# Reading a nanobody's interface with a PqqD family protein

The starting design is a 115-residue nanobody whose three CDR loops meet a largely helical patch on its target, a PqqD family protein from Methanothrix. All structures and effects on binding described here come from computer prediction, not from experiment.

Target sequence: MDTKETIHKCSNIKRRDTGSHLILFSLDTGMLLEFNFTAKFIWDICDGRTVEDIQALYAQEFEIGMDDAKSDVEDIIQILKTKGYVS

Starting nanobody, numbered sequentially rather than by an antibody scheme: QVQLQESGGGLVQAGGSLRLSCAVSGISTSRLDTYWYRQAPGKQRELVAIIDVLGVTDYADSAKGRFTISRDNTKNTVYLQMDNLKPEDTAVYYCNAEHLIYHYWGQGTQVTVSS

Predicted complex (target, then binder):
């Protein structure tokens, strides 16, 4: 994954915050994803940022080591790209 | 491969205490929201306690003041300390963890509280 690539949210995503989780529904694919607290943070900050910047913000917010932060962010961003939530 | 294994259940008299452990392998507990659930015979599974990635805790009303969830990231283990146990606490206790969009369950450990 190119970590200098800028992430953009897709436009047809409906958002519902249940308090404990974030639910995203894609109108284009009909797919629903349920995010825990840390994935919610990634979604809430990802628009207009590079993967590298998202990794740094995530590591700082949750006091997670950079290797783990890179793994988590790349995993969720790749899923979001594949499933049509970001570009 | 992420795995959760509960231990520490058993038979205890009312008023007694138990400490349950949820040993996690395949991922650091520092990256998880972790939950304890329980299920008594003939009843639906119910949430008991939560500890999130930041260490913030919350409890079901039935557990408040008697149960304490905690985490030791150096041992990669989450605990449920259960004090002043009552017969109605008798159930199978399950550890559950969430990482991003992923969910993991342990096999459960039986807690039996005799009167």
């Amino acid at each position: 994954m190119d970590t200098k690539e800028t992430i953009h949210k897709c436009s047809n995503i409906k958002r519902r915050d249940t308090g404990s989780h974030l639910i995203l529904f894609s109108l284009d694919t009909g797919m629903l994803l349920e995010f825990n607290f840390t994935a919610k943070f990634i979604w809430d900050i990802c628009d207009g940022r590079t993967v590298e910047d998202i990794q740094a913000l995530y590591a700082q917010e949750f006091e997670i080591g950079m290797d783990d932060a890179k793994s988590d962010v790349e995993d969720i961003i790749q899923i979001l790209k594949t499933k049509g939530y970001v570009s | 491969q992420v795995q959760l294994q509960e231990s520490g259940g058993g038979l205890v008299q009312a008023g007694g205490s138990l400490r349950l452990s949820c040993a996690v392998s395949g991922i650091s507990t520092s990256r998880l929201d972790t939950y304890w659930y329980r299920q008594a015979p003939g009843k639906q599974r119910e949430l008991v306690a939560i500890i999130d990635v930041l260490g913030v805790t919350d409890y079901a009303d039935s557990a408040k003041g008697r149960f304490t969830i905690s985490r030791d990231n150096t041992k990669n283990t989450v605990y449920l300390q259960m004090d002043n146990l009552k017969p109605e606490d008798t159930a199978v206790y399950y550890c559950n963890a969430e990482h991003l969009i992923y969910h993991y369950w342990g096999q459960g450990t039986q807690v039996t509280v005799s009167s």

In CDR1, Arg31 forms salt bridges with the target's Asp68 and Asp72, while Asp33 hydrogen-bonds to its Asn36 and Phe37 backbone. In CDR2, Val53 and Leu54 cover the target's Phe37, Thr38 and Phe62. CDR3 runs from Glu98, beside the target's His21, to Tyr102, beside its Asp75.

Each candidate is compared with the working design, the best so far, and its mutations are kept only if it ranks better.

## 1. What do Arg31Lys and Tyr102His do together?

The candidate ranks worse. Lys31 keeps the salt bridge to the target's Asp68 but loses Asp72, and His102 keeps the hydrogen bond to Asp75 without tyrosine's packing against Asp75 and Ile79. Either loss could be responsible.

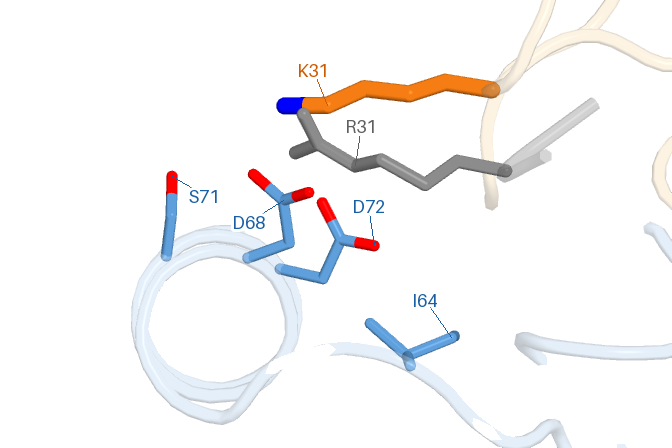
Arg31Lys near the target's Asp68 and Asp72, with the old side chain gray, the new one orange and target residues blue. These views use one predicted model apiece and draw its polar contacts as dashes; a bond that most other predictions lack is treated as absent in the text.

## 2. Does Ser30Asn make a difference?

The ranking is essentially unchanged, and serine stays. Ser30 only grazes the target's Ile64; asparagine also reaches Glu63, but neither touch becomes a firm contact.

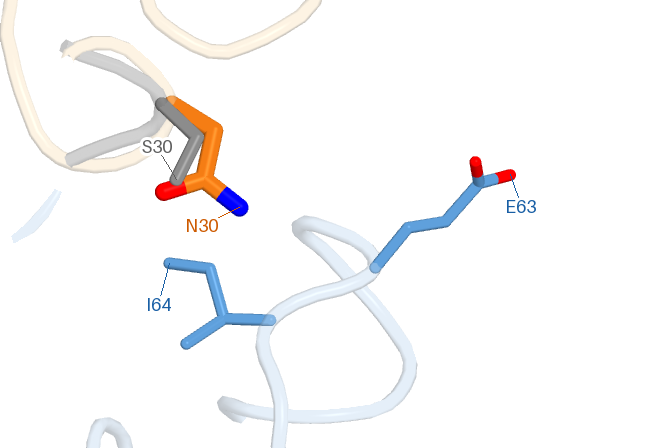
Ser30Asn beside the target's Glu63 and Ile64.

## 3. How does Val53Thr fare?

The predicted effect is negative. Valine rests against the target's Thr38 and Phe62, whereas threonine trades both for Phe37. Swapping a methyl for a hydroxyl probably suits this greasy patch poorly.

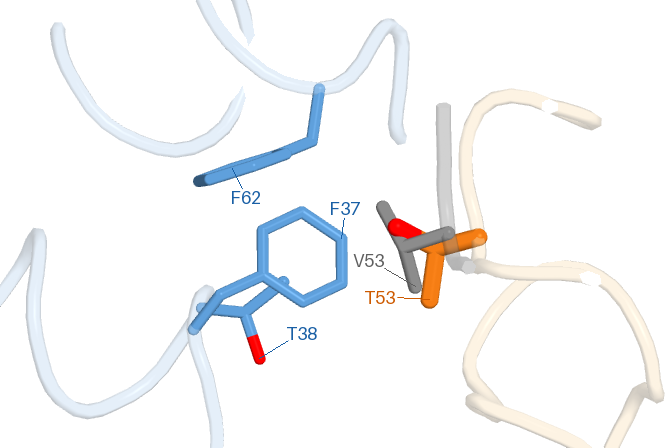
Val53Thr with the target's Phe37, Thr38 and Phe62.

## 4. What follows from His99Leu?

This is a far poorer predicted binder, which cannot be placed reliably on the target. In CDR3, His99 lies against the target's Asp72 and hydrogen-bonds to it. Leucine cannot make that bond and may leave the carboxylate short of a partner.

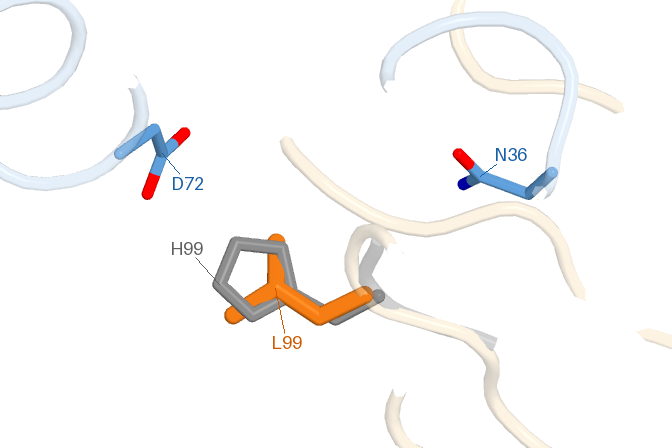
His99Leu with the target's Asn36 and Asp72.

## 5. What does Leu54Val change?

It ranks worse. Valine still meets the target's Phe37 and Phe62, but the binder's Asp33 loses its hydrogen bond to Asn36. The shorter side chain may alter how the loops settle.

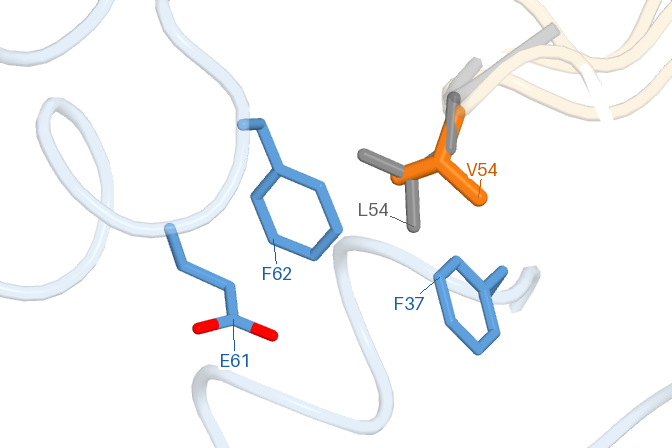
Leu54Val near the target's Phe37, Glu61 and Phe62.

## 6. What is the effect of Tyr35Arg?

The predicted effect is positive, and Arg35 enters the working design. Both side chains at this CDR1 position only brush the target's His21, so direct contact does not explain the gain. It may be indirect: the binder's Asp33, Asp52 and Val53 all now lean on the target's Phe37, although similar shifts accompany the poorer candidates 1 and 3.

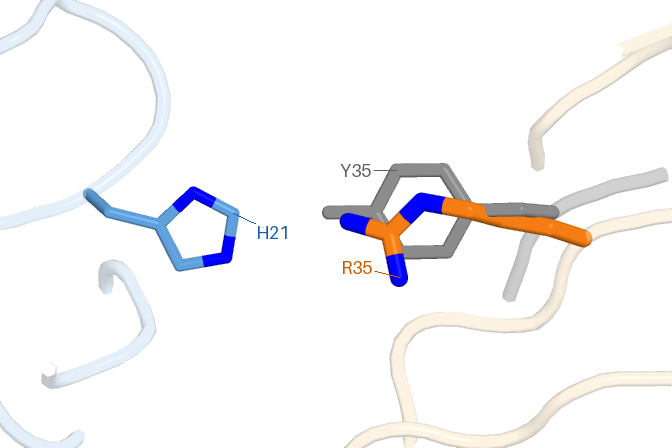
Tyr35Arg beside the target's His21.

## 7. How do Thr29Val and Val53Pro fare as a pair?

The pair ranks worse. Position 29 in CDR1 makes no lasting contact with either side chain. Pro53 holds the target's Phe37 and Thr38 but gives up Phe62, while the binder's Asp33 and Asp52 slip off Phe37.

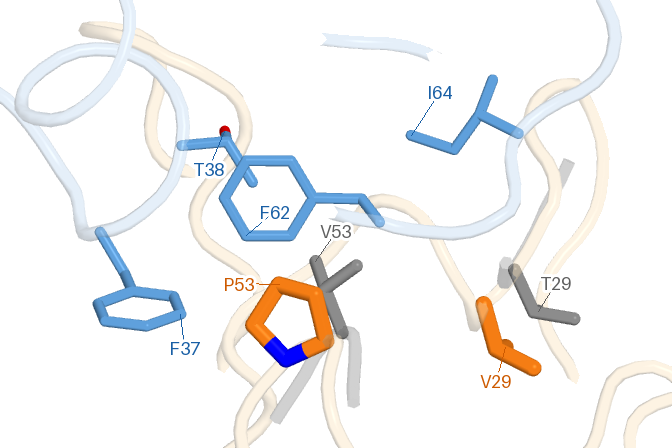
Val53Pro and Thr29Val, with the target's Phe37, Thr38 and Phe62.

## 8. What about Val53Pro alone?

It too is a poorer predicted binder. Proline keeps valine's contacts with the target's Phe37, Thr38 and Phe62, so the cause is unclear. Its rigid ring may shift the fit, since the binder's Leu100 leaves the target's Ile76.

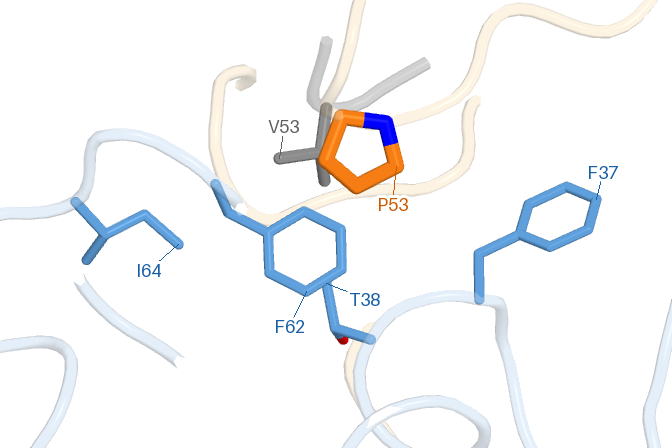
Val53Pro against the target's Phe37, Thr38 and Phe62.

## 9. Where do Arg31Tyr and Leu54Lys lead?

The candidate ranks far worse and has no dependable binding pose. Tyrosine cannot form Arg31's salt bridges with the target's Asp68 and Asp72, and lysine brings a charge to where Leu54 meets Phe37 and Phe62. Their separate effects cannot be told apart.

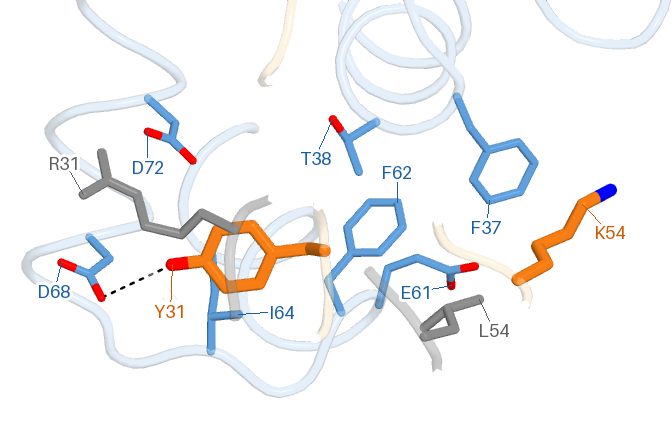
Arg31Tyr and Leu54Lys, with the target's Phe37, Phe62, Asp68 and Asp72.

## 10. What does Leu54Trp bring?

The predicted effect is strongly negative. Tryptophan retains the target's Phe37 and Phe62 and adds Glu61, but the binder's Asp33 loses its packing against Phe37. The bulky ring may disturb its neighbours; touching more residues need not mean fitting better.

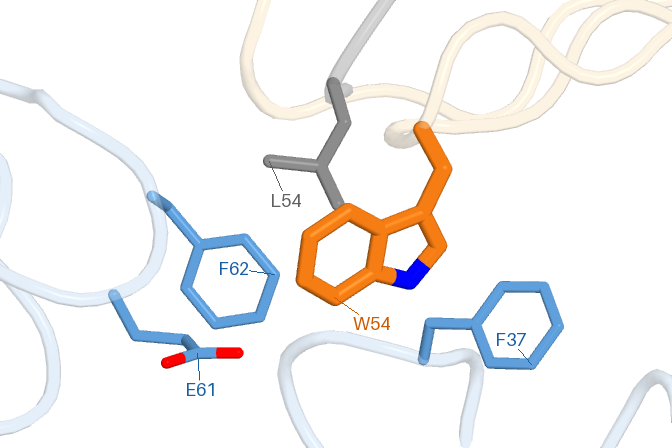
Leu54Trp with the target's Phe37, Glu61 and Phe62.

## 11. What happens with Asp33Glu and Glu98Pro?

The result is a much poorer predicted binder, with no trustworthy placement. Asp33 and Glu98 normally hydrogen-bond to the target's Asn36 and His21, respectively. Lengthening the first could misalign its bond, and proline at the second removes the carboxylate while constraining the backbone.

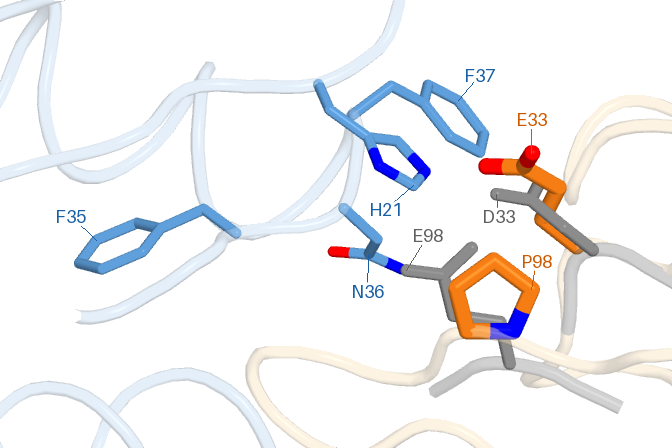
Glu98Pro and Asp33Glu near the target's His21, Asn36 and Phe37.

## 12. How does Glu98Leu compare?

It ranks far worse. Leucine lies against the target's Glu34 and Asn36 but loses glutamate's hydrogen bond and packing with His21. The binder's Arg35 picks up a bond to His21, apparently without compensating, which suggests that this polar spot suits the carboxylate.

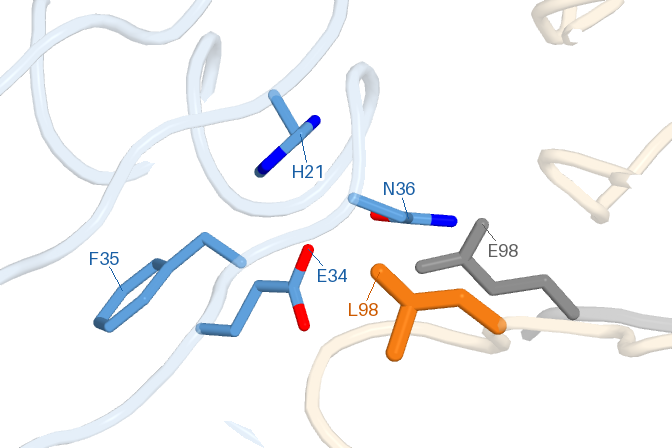
Glu98Leu among the target's His21, Glu34 and Asn36.

## 13. What does Arg31Lys do by itself?

The predicted effect is large and negative. Lysine keeps both salt bridges, to the target's Asp68 and Asp72, and the only contact lost is between the binder's Leu100 and the target's Ile76. That hardly explains the drop, though arginine's broad guanidinium group may hold two acids in a better geometry.

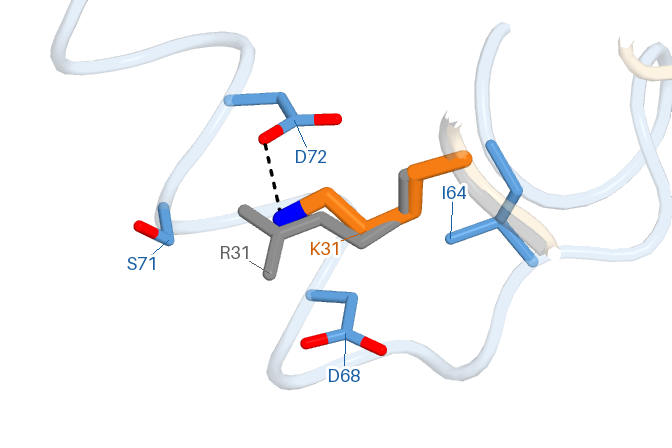
Arg31Lys with the target's Asp68, Ser71 and Asp72.

## 14. How do Ser30Arg and Val53Pro combine?

The candidate ranks better, and both mutations carry forward. Arg30 lies along the target's Glu63 and Ile64 and forms a salt bridge with Glu63, while Pro53 keeps valine's partners. Because proline alone ranks worse on the same background, the gain points to arginine, whose length and charge suit this acidic edge.

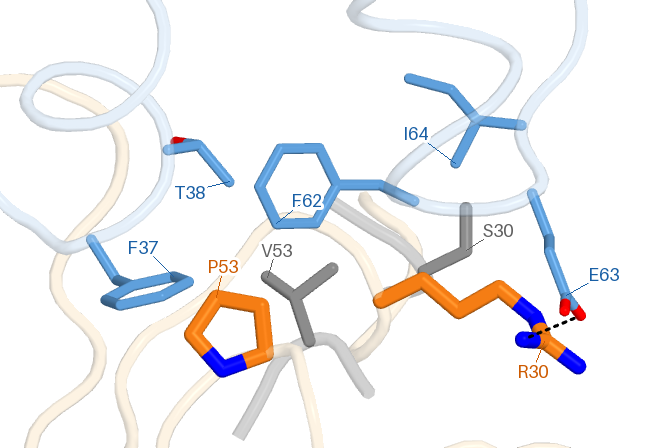
Val53Pro and Ser30Arg, with the target's Phe37, Phe62, Glu63 and Ile64.

## 15. What comes of Asp52Tyr and Leu54Lys?

This is a better predicted binder and becomes the working design. In CDR2, Tyr52 keeps contact with the target's Phe37 and adds a hydrogen bond to the Gly19 backbone. Lys54 preserves leucine's contacts with Phe37 and Phe62 while gaining a salt bridge to Glu61 and a bond to its backbone. Both plausibly help, but neither is tested alone.

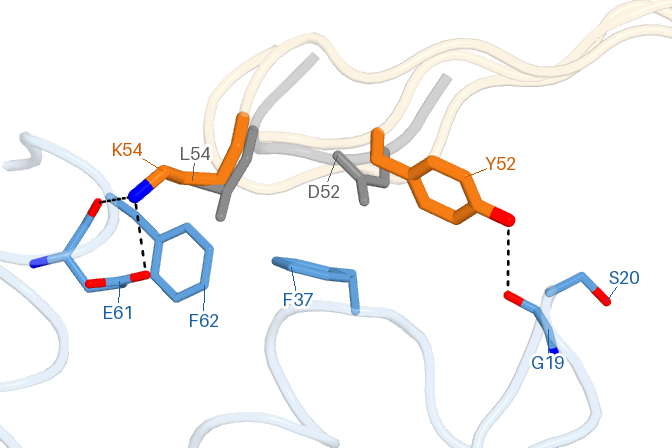
Leu54Lys and Asp52Tyr, with the target's Gly19, Phe37, Glu61 and Phe62.

## 16. What results from Arg31Tyr and His103Ser?

The predicted effect is negative. Tyr31 still touches the target's Ile64 but forfeits the salt bridges to Asp68 and Asp72. In CDR3, serine loses only His103's faint touch on the target's His21, so the missing bridges are the likelier cause.

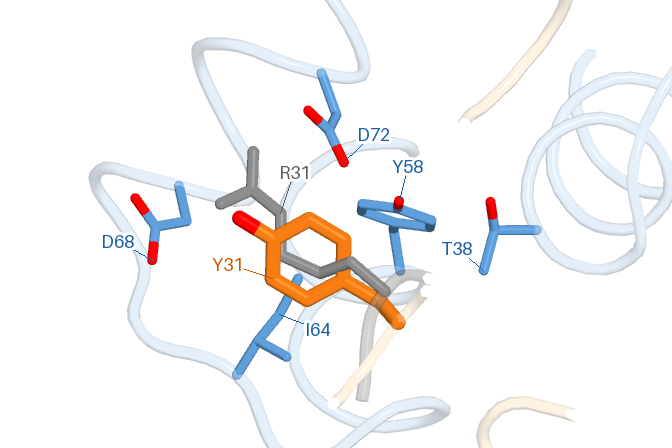
Arg31Tyr near the target's Ile64, Asp68 and Asp72.

## 17. What do Ile50Leu and Leu100His change?

Together they rank worse. Position 50 in CDR2 has no persistent target contact either way. His100 keeps leucine's backbone bonds to the target's Asn36 and adds a hydrogen bond to Asp75, but the binder's Tyr102 loses its hold on that acid. Histidine may compete with tyrosine, or be too polar beside the target's Ala39 and Ile76.

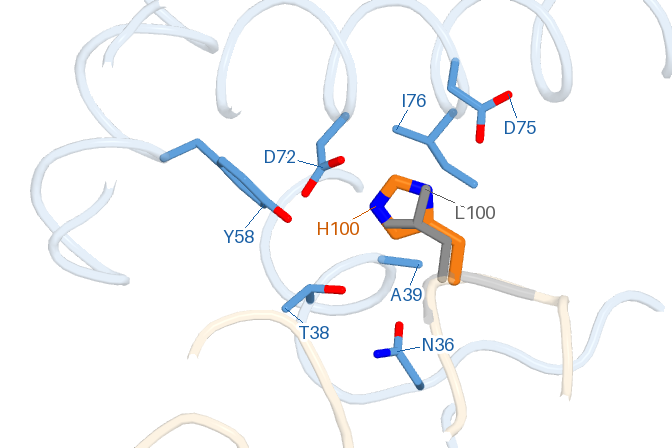
Leu100His among the target's Asn36, Ala39, Asp75 and Ile76.

## 18. How do Asp33Gly and Tyr102Val turn out?

The candidate ranks far worse, and its position on the target is uncertain. Glycine removes the side chain that bonds to the target's Asn36 and Phe37 backbone, and valine lacks the hydroxyl that Tyr102 offers Asp75. Either could undermine the interface.

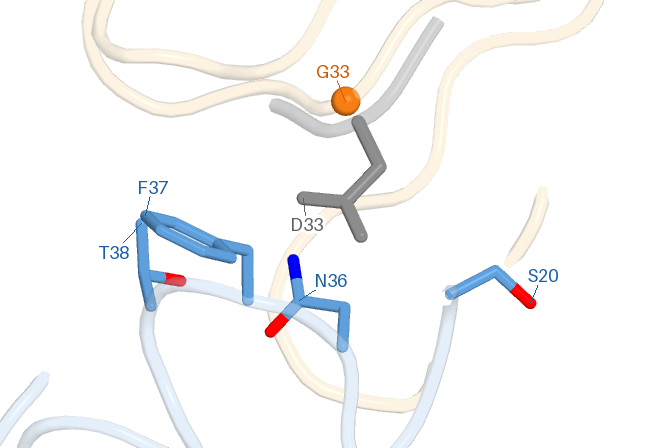
Asp33Gly beside the target's Asn36 and Phe37.

## 19. What do Asp33Thr and Tyr52Trp produce?

They give a far poorer predicted binder. Thr33 only skims the target's Asn36 and Phe37, losing both of aspartate's hydrogen bonds. Trp52 meets the target's Ser20 and Phe37 but drops the bond to Gly19. The combined loss of polar anchors probably accounts for the fall.

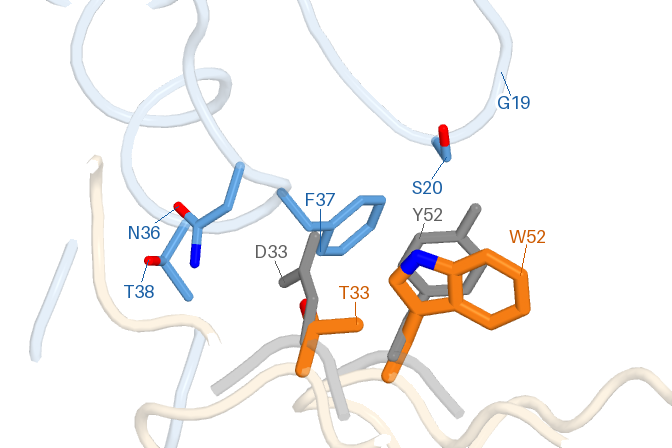
Asp33Thr and Tyr52Trp, with the target's Gly19, Ser20, Asn36 and Phe37.

## What the predictions favor

The best design is candidate 15, carrying Ser30Arg, Tyr35Arg, Asp52Tyr, Val53Pro and Leu54Lys. It ranks far better than the start, and its interface is predicted with confidence.

Final sequence: QVQLQESGGGLVQAGGSLRLSCAVSGISTRRLDTRWYRQAPGKQRELVAIIYPKGVTDYADSAKGRFTISRDNTKNTVYLQMDNLKPEDTAVYYCNAEHLIYHYWGQGTQVTVSS

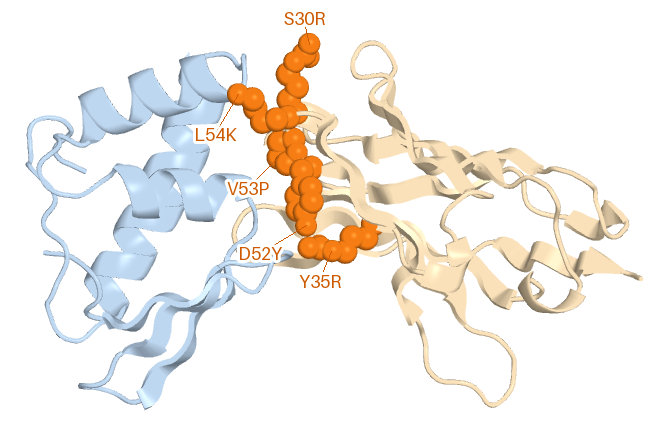
The final complex, with the target pale blue, the binder pale orange and side chains that differ from the start as orange spheres.

The predictions favor positive side chains facing the target's acidic surface: Arg31 between Asp68 and Asp72, Arg30 along Glu63 and Ile64, and, as part of a pair with Tyr52, Lys54 reaching Glu61. Around the target's Phe37 and Phe62 they favor nonpolar surface, supplied by the binder's Tyr52, Pro53 and the stem of Lys54, although proline is no gain by itself. The binder's Leu100 and Ile101 cover a second nonpolar patch, at the target's Phe35, Ala39, Ile76 and Ile79.

Polar anchors complete the interface. The binder's Asp33 bonds to the target's Asn36 and Phe37 backbone, Glu98 and Arg35 to its His21, His99 to its Asp72, and Tyr102 to its Asp75. Every candidate altering position 33 ranks far worse, though each carries a second mutation.

The predictions argue against leucine at binder positions 98 or 99, threonine at 53, and valine or tryptophan at 54. They also argue against lysine at 31, where keeping the positive charge is not enough to replace arginine.